The target was a DUF448 domain-containing protein from Mollicutes, possibly a single domain of a longer chain. Its binding site combined a helix near the C-terminus, a strand and the neighbouring loops, and the binder was an 82-residue, largely helical miniprotein.

Target sequence: MKHTPLRTCLITREKLPKNQLLRIVKTKDQGVIFDSTGKMNGRGAYIKNDIKVIKKAKQKKLLSKHFETDVHASLYETLEAMCHDA

Starting binder: MDEFFREFVEEGGPAAAEALERDPALRRLVERFAGRNLRRFARYSEEKRRRIFRGIAKQMPHIRELIEALERVVERRLRRRQ

Modelled complex:
Amino acid sequence: MKHTPLRTCLITREKLPKNQLLRIVKTKDQGVIFDSTGKMNGRGAYIKNDIKVIKKAKQKKLLSKHFETDVHASLYETLEAMCHDA
Amino acid sequence: MDEFFREFVEEGGPAAAEALERDPALRRLVERFAGRNLRRFARYSEEKRRRIFRGIAKQMPHIRELIEALERVVERRLRRRQ
């Protein structure tokens, strides 16, 4: 039986399987980016794969606050393209 | 295989087929554009769609060429609906 590790969504605080979350990483060289592999080095945060949650994070600048740096708009657009519509 | 996926593989060649097997993020992105993203993006201007695809490619540079192929398929599909 395959067991998917749980991680906490930065926005909702829910503990969810990693496959229901999108990982974002602050890198040393490239700023805050989407980690499509799940294996990128750096401090990571997870966001629920839900359009309403992603739009809330964008509106309230929660990723910028969490990582203490500016976050390019392309990150949010990528997350929106990856998620399920509600 | 879905018709959209077939068109994507034709556009991106063997690299697209291999990446769909190995890269869950690419597979998910193509799935979204085969479905609801296509309808959502049909409501955007061409300029807005171009900007978004450029941003996605910046976020996933290891598959930039495949993101560009995906954009070409999407734009072709949207032109046929006009």

All structures and outcomes here were computational predictions, and none came from an assay.

In the starting model, the binder's third helix lay near the target's Ser36 and Ala81 to His84. Its fifth helix ran along the target's Ser74 to Thr78 and reached the strand at Ile33 and Phe34. In each round, a script made replacements in the binder, and the variant was compared with the running best.

## Round 1: positions 29, 32 and 52

Together, p.Leu29Ile, p.Arg32Phe and p.Ile52Arg were predicted to destabilize the complex greatly. Leu29 had rested against the target's Ala81 and Met82, Arg32 had hydrogen-bonded to its Cys83 backbone and His84, and Ile52 had touched its Glu77. The variant had no reliable placement. Phenylalanine cannot supply arginine's hydrogen bonds, which was one plausible cause.

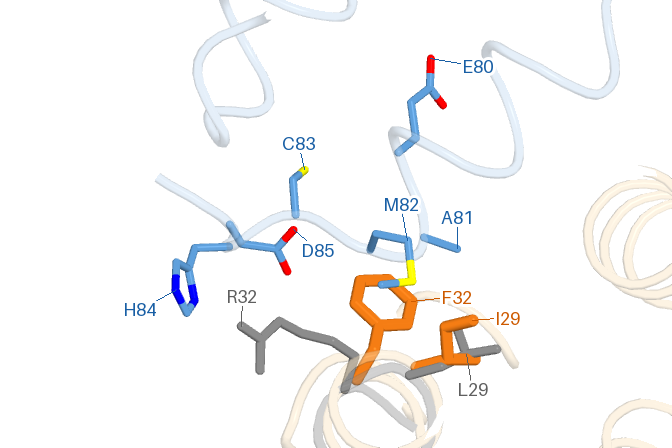
The variant with p.Arg32Phe and p.Leu29Ile is laid onto the earlier pose near target Ala81 to His84, with old side chains gray, new ones orange and target residues blue. These views use one predicted model apiece and draw its polar contacts as dashes; the text goes by what most predictions agree on, which may be fewer bonds.

## Round 2: positions 28 and 30

The pair p.Arg28Met and p.Val30Met was predicted to stabilize the complex, and became the running best. Arg28 had touched the target's Met82, whereas Met28 reached its Phe34 as well. A flexible, uncharged side chain probably suited these hydrophobic neighbours. Position 30 made no lasting target contact before or after, though its contribution could not be separated. Elsewhere, the binder's Arg32 gained contact with target Met82 but lost its bond to the Cys83 backbone.

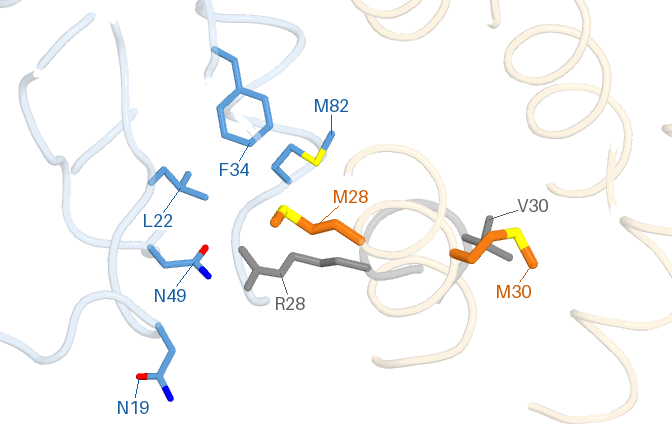
Replacements p.Arg28Met and p.Val30Met are shown with target Phe34 and Met82.

## Round 3: positions 24, 32 and 41

With p.Pro24Glu, p.Arg32Lys and p.Phe41Leu, the prediction was a strongly destabilized complex. Pro24 had grazed the target's Ser36 and Thr37, Phe41 had leaned on its Ala81, and Arg32 had bonded to its Met82 backbone and His84. No dependable pose emerged. Lysine kept the positive charge but lacked arginine's broad hydrogen-bonding group, so charge alone may have been insufficient.

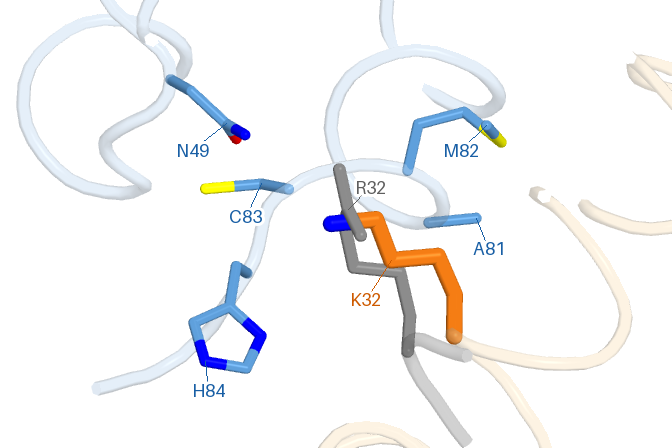
Replacement p.Arg32Lys is shown beside target Ala81 to His84.

## Round 4: positions 36, 56 and 59

Introducing p.Arg36Lys, p.Ile56His and p.Gln59Asn was predicted to stabilize the complex, and all three were carried forward. Ile56 had only nonpolar contacts, with the target's Thr78 and Ala81, while His56 hydrogen-bonded to Thr78. Gln59 had already bonded to the target's Phe34 backbone and Ser74. The shorter Asn59 bonded to Thr78 and the Ser74 backbone as well as Ser74 itself, and paired backbone to backbone with Phe34. Lys36 gave up the old contact with target Asp85, and the binder shifted. Better pairing with the serine and threonine hydroxyls probably helped, although no replacement was tested alone.

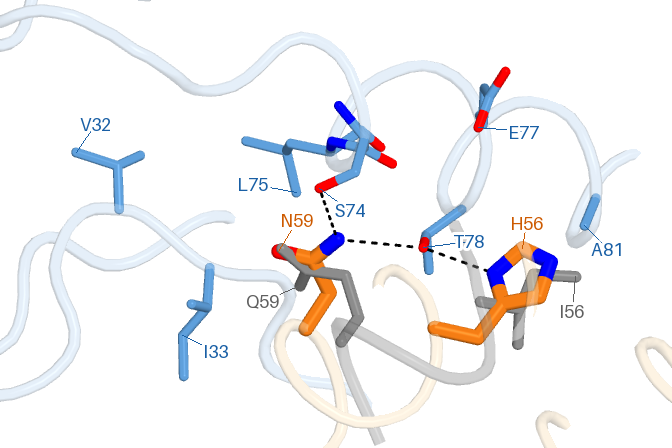
Replacements p.Gln59Asn and p.Ile56His are shown with target Ile33, Ser74, Leu75 and Thr78.

## Round 5: positions 32 and 51

The combination of p.Arg32Gln and p.Arg51Trp was predicted to destabilize the complex severely. In the running best, Arg32 bonded to the backbone of the target's Ala81 and Cys83, while Arg51 had no persistent partner. The variant's position was uncertain. Glutamine, shorter and neutral, may have been unable to bridge those backbone groups.

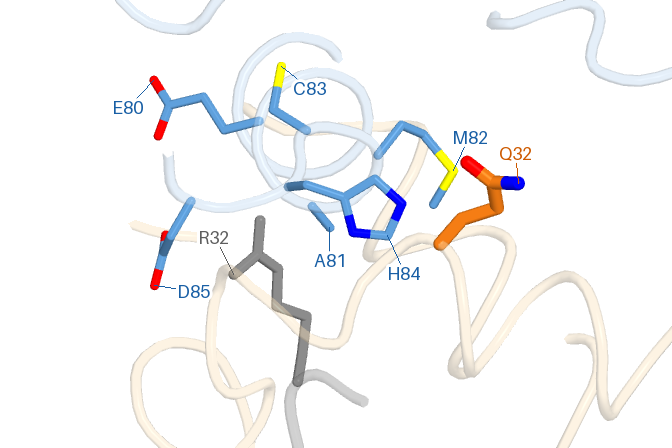
The variant with p.Arg32Gln is laid onto the earlier pose near target Ala81 and Cys83.

## Round 6: positions 52, 56 and 59

Next came p.Ile52Ser, p.His56Thr and p.Asn59Tyr, with a large predicted destabilization. Ile52 had only brushed the target's Glu77, but His56 and Asn59 had supplied the hydrogen bonds around its Ser74 and Thr78. The binder found no convincing pose. Threonine may have been too short and tyrosine too bulky to preserve that network.

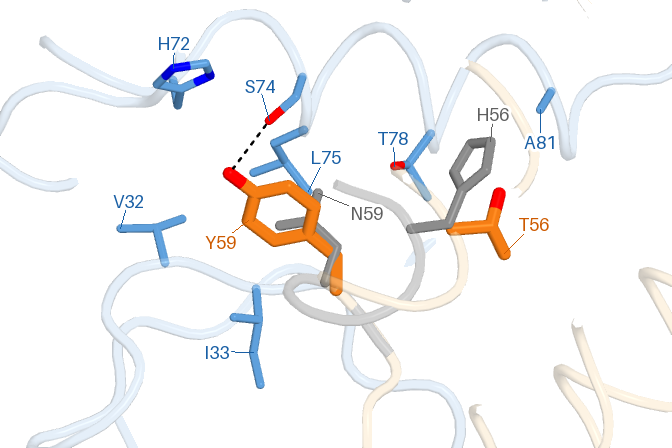
Replacements p.Asn59Tyr and p.His56Thr are shown with target Ser74, Leu75 and Thr78.

## Round 7: positions 32, 55 and 62

A variant carrying p.Arg32Trp, p.Gly55Thr and p.His62Thr was predicted to be far less stable in complex, and could not be placed reliably. Besides removing Arg32's bonding group, it changed His62, which had hydrogen-bonded to the target's Ser36 and touched its Thr37. Gly55 had skimmed the target's Ser74 and Thr78, so a side chain there might have caused crowding.

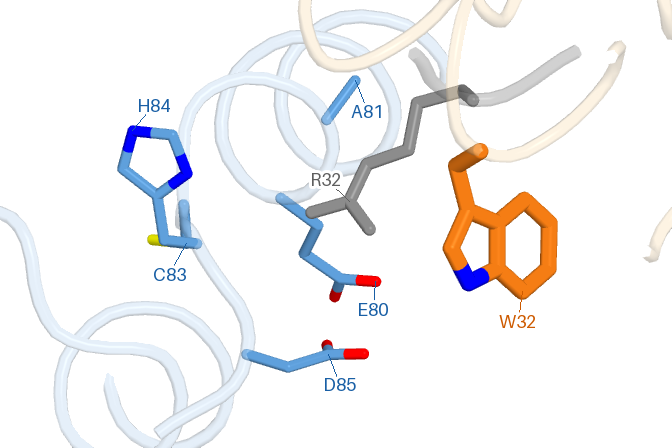
The variant with p.Arg32Trp is laid onto the earlier pose near target Ala81, Cys83 and His84.

## Round 8: positions 51, 52 and 60

Replacements p.Arg51Gly, p.Ile52Val and p.Met60Leu were predicted to destabilize the complex. Met60, in a binder loop, had spanned the target's Phe34, Thr78 and Met82. Leu60 kept Phe34 and Thr78 but lost Met82, suggesting that methionine's reach mattered. Contacts at 51 and 52 did not change, though glycine could have weakened the binder's helix.

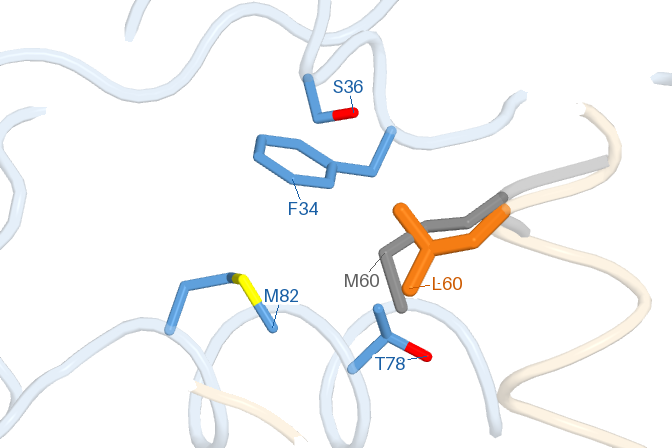
Replacement p.Met60Leu is shown with target Phe34, Thr78 and Met82.

## Round 9: positions 51 and 59

Pairing p.Arg51Asn with p.Asn59Tyr was predicted to destabilize the complex sharply, leaving no credible pose. Arg51 had no regular target contact to lose, whereas Asn59 had sat among the target's Phe34, Ser74, Leu75 and Thr78. As in round 6, an aromatic ring probably fitted poorly where a small amide had made hydrogen bonds.

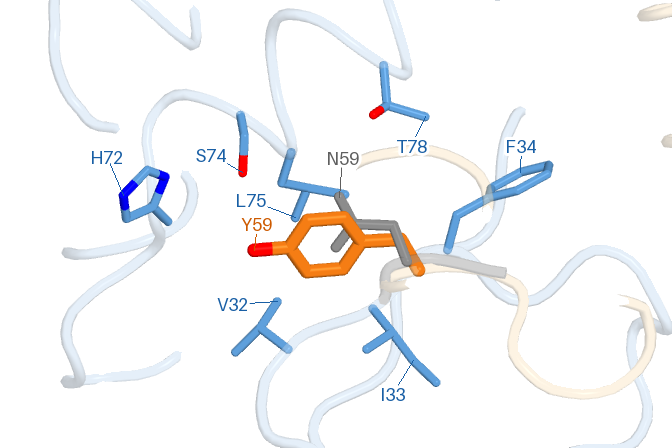
Replacement p.Asn59Tyr is shown with target Phe34, Ser74, Leu75 and Thr78.

## Round 10: positions 32 and 52

For p.Arg32His with p.Ile52Pro, the predicted destabilization was again large, and the pose was unresolved. Histidine lacked the length with which Arg32 had reached the target's Ala81 and Cys83 backbone. Ile52 had made little contact, but proline has no backbone NH and could have distorted the binder's fifth helix.

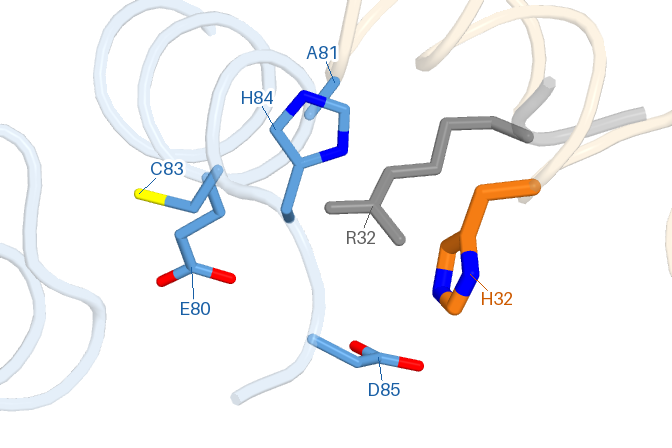
The variant with p.Arg32His is laid onto the earlier pose near target Ala81 and Cys83.

## Round 11: positions 28, 29 and 32

The set p.Met28Pro, p.Leu29Trp and p.Arg32Thr was predicted to destabilize the complex substantially. Pro28 lost methionine's contacts with the target's Met82 and His84, and Thr32 kept none of arginine's. Trp29 retained target Met82 and added Ala81, while the binder's Asp23 bonded to target Ser36. Those gains apparently could not offset the losses, or possible strain from proline in the helix.

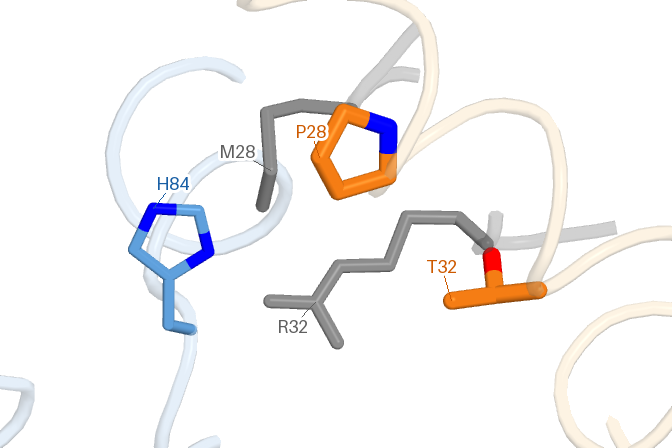
The old binder is laid onto the new pose to show p.Arg32Thr and p.Met28Pro near target His84.

## Round 12: positions 25 and 29

Combining p.Ala25Glu and p.Leu29Ile gave a complex predicted to be much less stable, with no trustworthy pose. Ala25 and Leu29 had both nestled against the target's Met82. Glutamate brought bulk and charge to this hydrophobic spot, and isoleucine's branch near the backbone may have altered the fit.

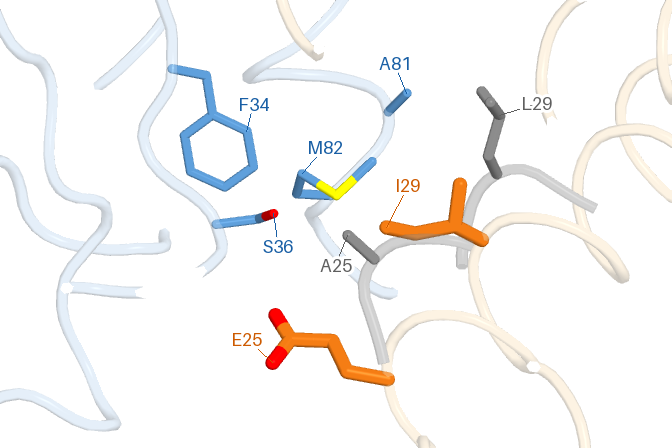
The variant with p.Ala25Glu and p.Leu29Ile is laid onto the earlier pose near target Phe34 and Met82.

## Round 13: positions 32 and 60

Strong destabilization was predicted for p.Arg32Asn with p.Met60Gln, and the binder's placement was unclear. Asparagine was probably too short to reproduce Arg32's bonds to the target backbone. Glutamine resembled Met60 in length, but put a polar amide where that residue had covered the target's Phe34 and Met82.

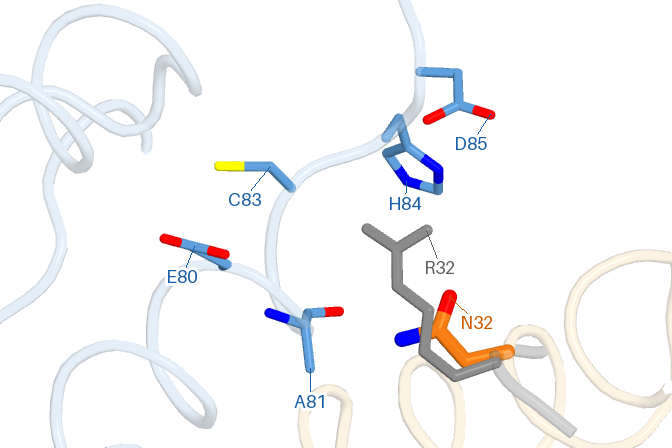
The variant with p.Arg32Asn is laid onto the earlier pose near target Ala81 and Cys83.

## Round 14: positions 29, 32 and 58

Together, p.Leu29Ala, p.Arg32Asn and p.Lys58Val were predicted to destabilize the complex greatly. Ala29 only grazed the target's Met82, and Asn32 bonded to its His84 instead of the Ala81 and Cys83 backbone. Val58, like lysine, made only glancing contact. The binder shifted, and its Ala25 and Met28 also left target Met82, a loss that new contacts elsewhere apparently did not repay.

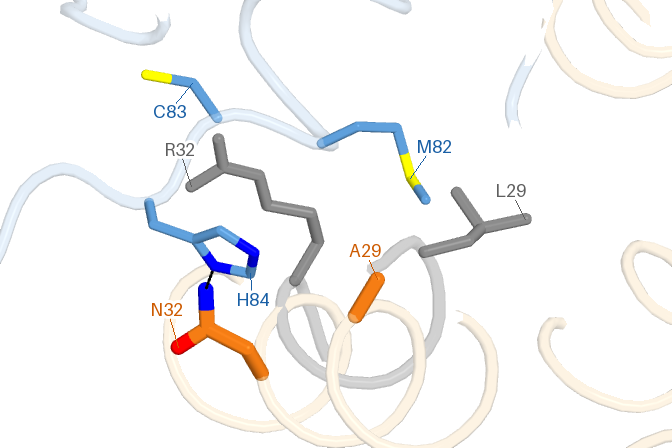
The old binder is laid onto the new pose to show p.Arg32Asn and p.Leu29Ala near target Met82 to His84.

## Round 15: positions 29 and 51

Making p.Leu29Asp and p.Arg51Gln was predicted to destabilize the complex heavily. Asp29 scarcely reached the target's Met82, and position 51 remained without a partner. The pose moved, drawing the binder's Ala25 and Met28 off Met82 too, although its Arg32 gained a bond to target His84. A short, charged side chain seemed a poor substitute for leucine's hydrophobic cover.

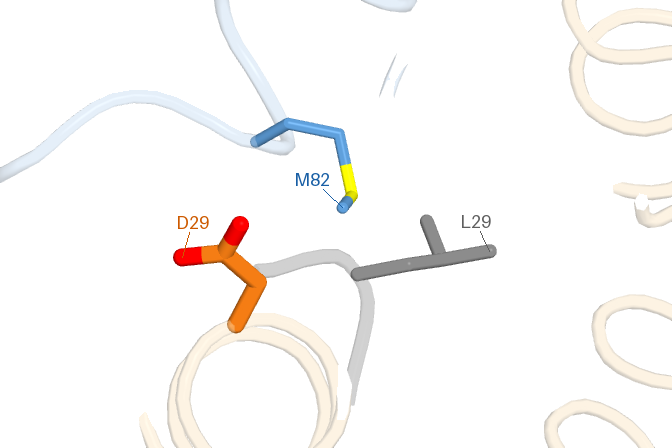
The old binder is laid onto the new pose to show p.Leu29Asp near target Met82.

## Round 16: positions 25 and 58

With p.Ala25Met and p.Lys58Met, a large destabilization was predicted and no pose was secure. Ala25 had touched the target's Met82, while Lys58 had merely brushed its Gln30 and Ile33. Since methionine is hydrophobic, any problem at position 25 was more likely size than polarity.

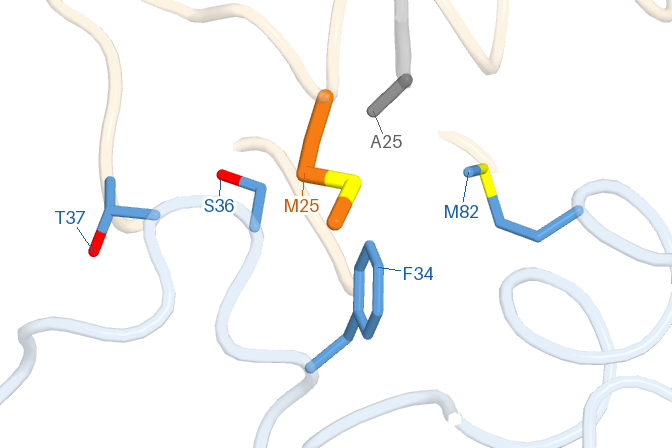
Replacement p.Ala25Met is shown with target Phe34, Ser36 and Met82.

## Round 17: positions 25 and 64

The pair p.Ala25Lys and p.Arg64Trp was predicted to destabilize the complex severely, again without a reliable pose. Arg64 had made no sustained target contact. Lysine, like glutamate and methionine before it, was much larger than Ala25, consistent with limited room beside the target's Met82.

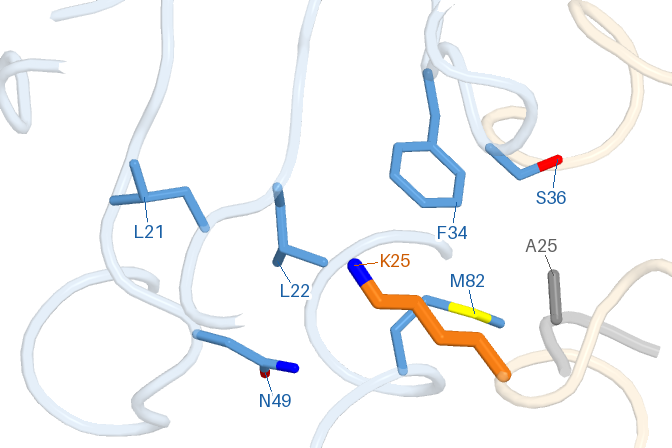
The variant with p.Ala25Lys is laid onto the earlier pose near target Phe34, Ser36 and Met82.

## The resulting design and its interface

The best design overall came from round 4 and carried p.Arg28Met, p.Val30Met, p.Arg36Lys, p.Ile56His and p.Gln59Asn. Its complex was predicted to be far more stable than the starting one, with a confidently modelled interface.

Final binder: MDEFFREFVEEGGPAAAEALERDPALRMLMERFAGKNLRRFARYSEEKRRRIFRGHAKNMPHIRELIEALERVVERRLRRRQ

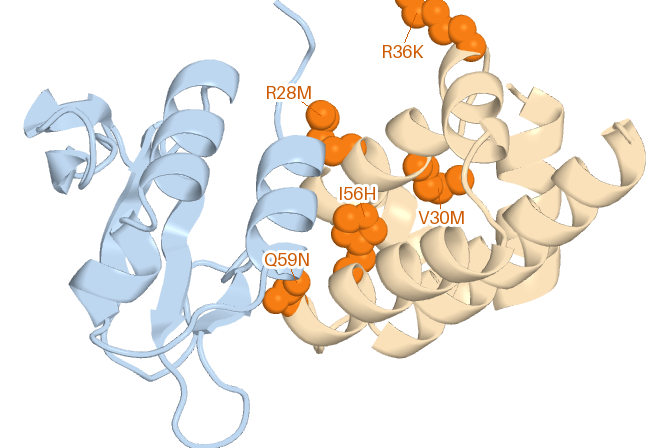
The whole final complex is shown with the target pale blue, the binder pale orange and side chains that differ from the start as orange spheres.

Because replacements always came in groups, preferences at single positions remained inferences. The predictions favored hydrophobic cover for the target's Met82, supplied by a small alanine at binder position 25, methionine at 28, leucine at 29 and methionine at 60, which also reached target Phe34. They favored arginine at 32, bonding to the target's Ala81 and Cys83 backbone, and no variant with a substitute there fared well.

Around the target's Ser74 and Thr78, the predictions favored hydrogen-bonding side chains that fitted closely, namely histidine at 56 and asparagine at 59. In the following binder loop, Pro61 lay against target Gln30 and Ile33, and His62 bonded to target Ser36.

The predictions argued against larger residues at 25, against shrinking, enlarging, rebranching or charging Leu29, and against tyrosine at 59, a shorter or polar residue at 60, and proline within the contacting helices.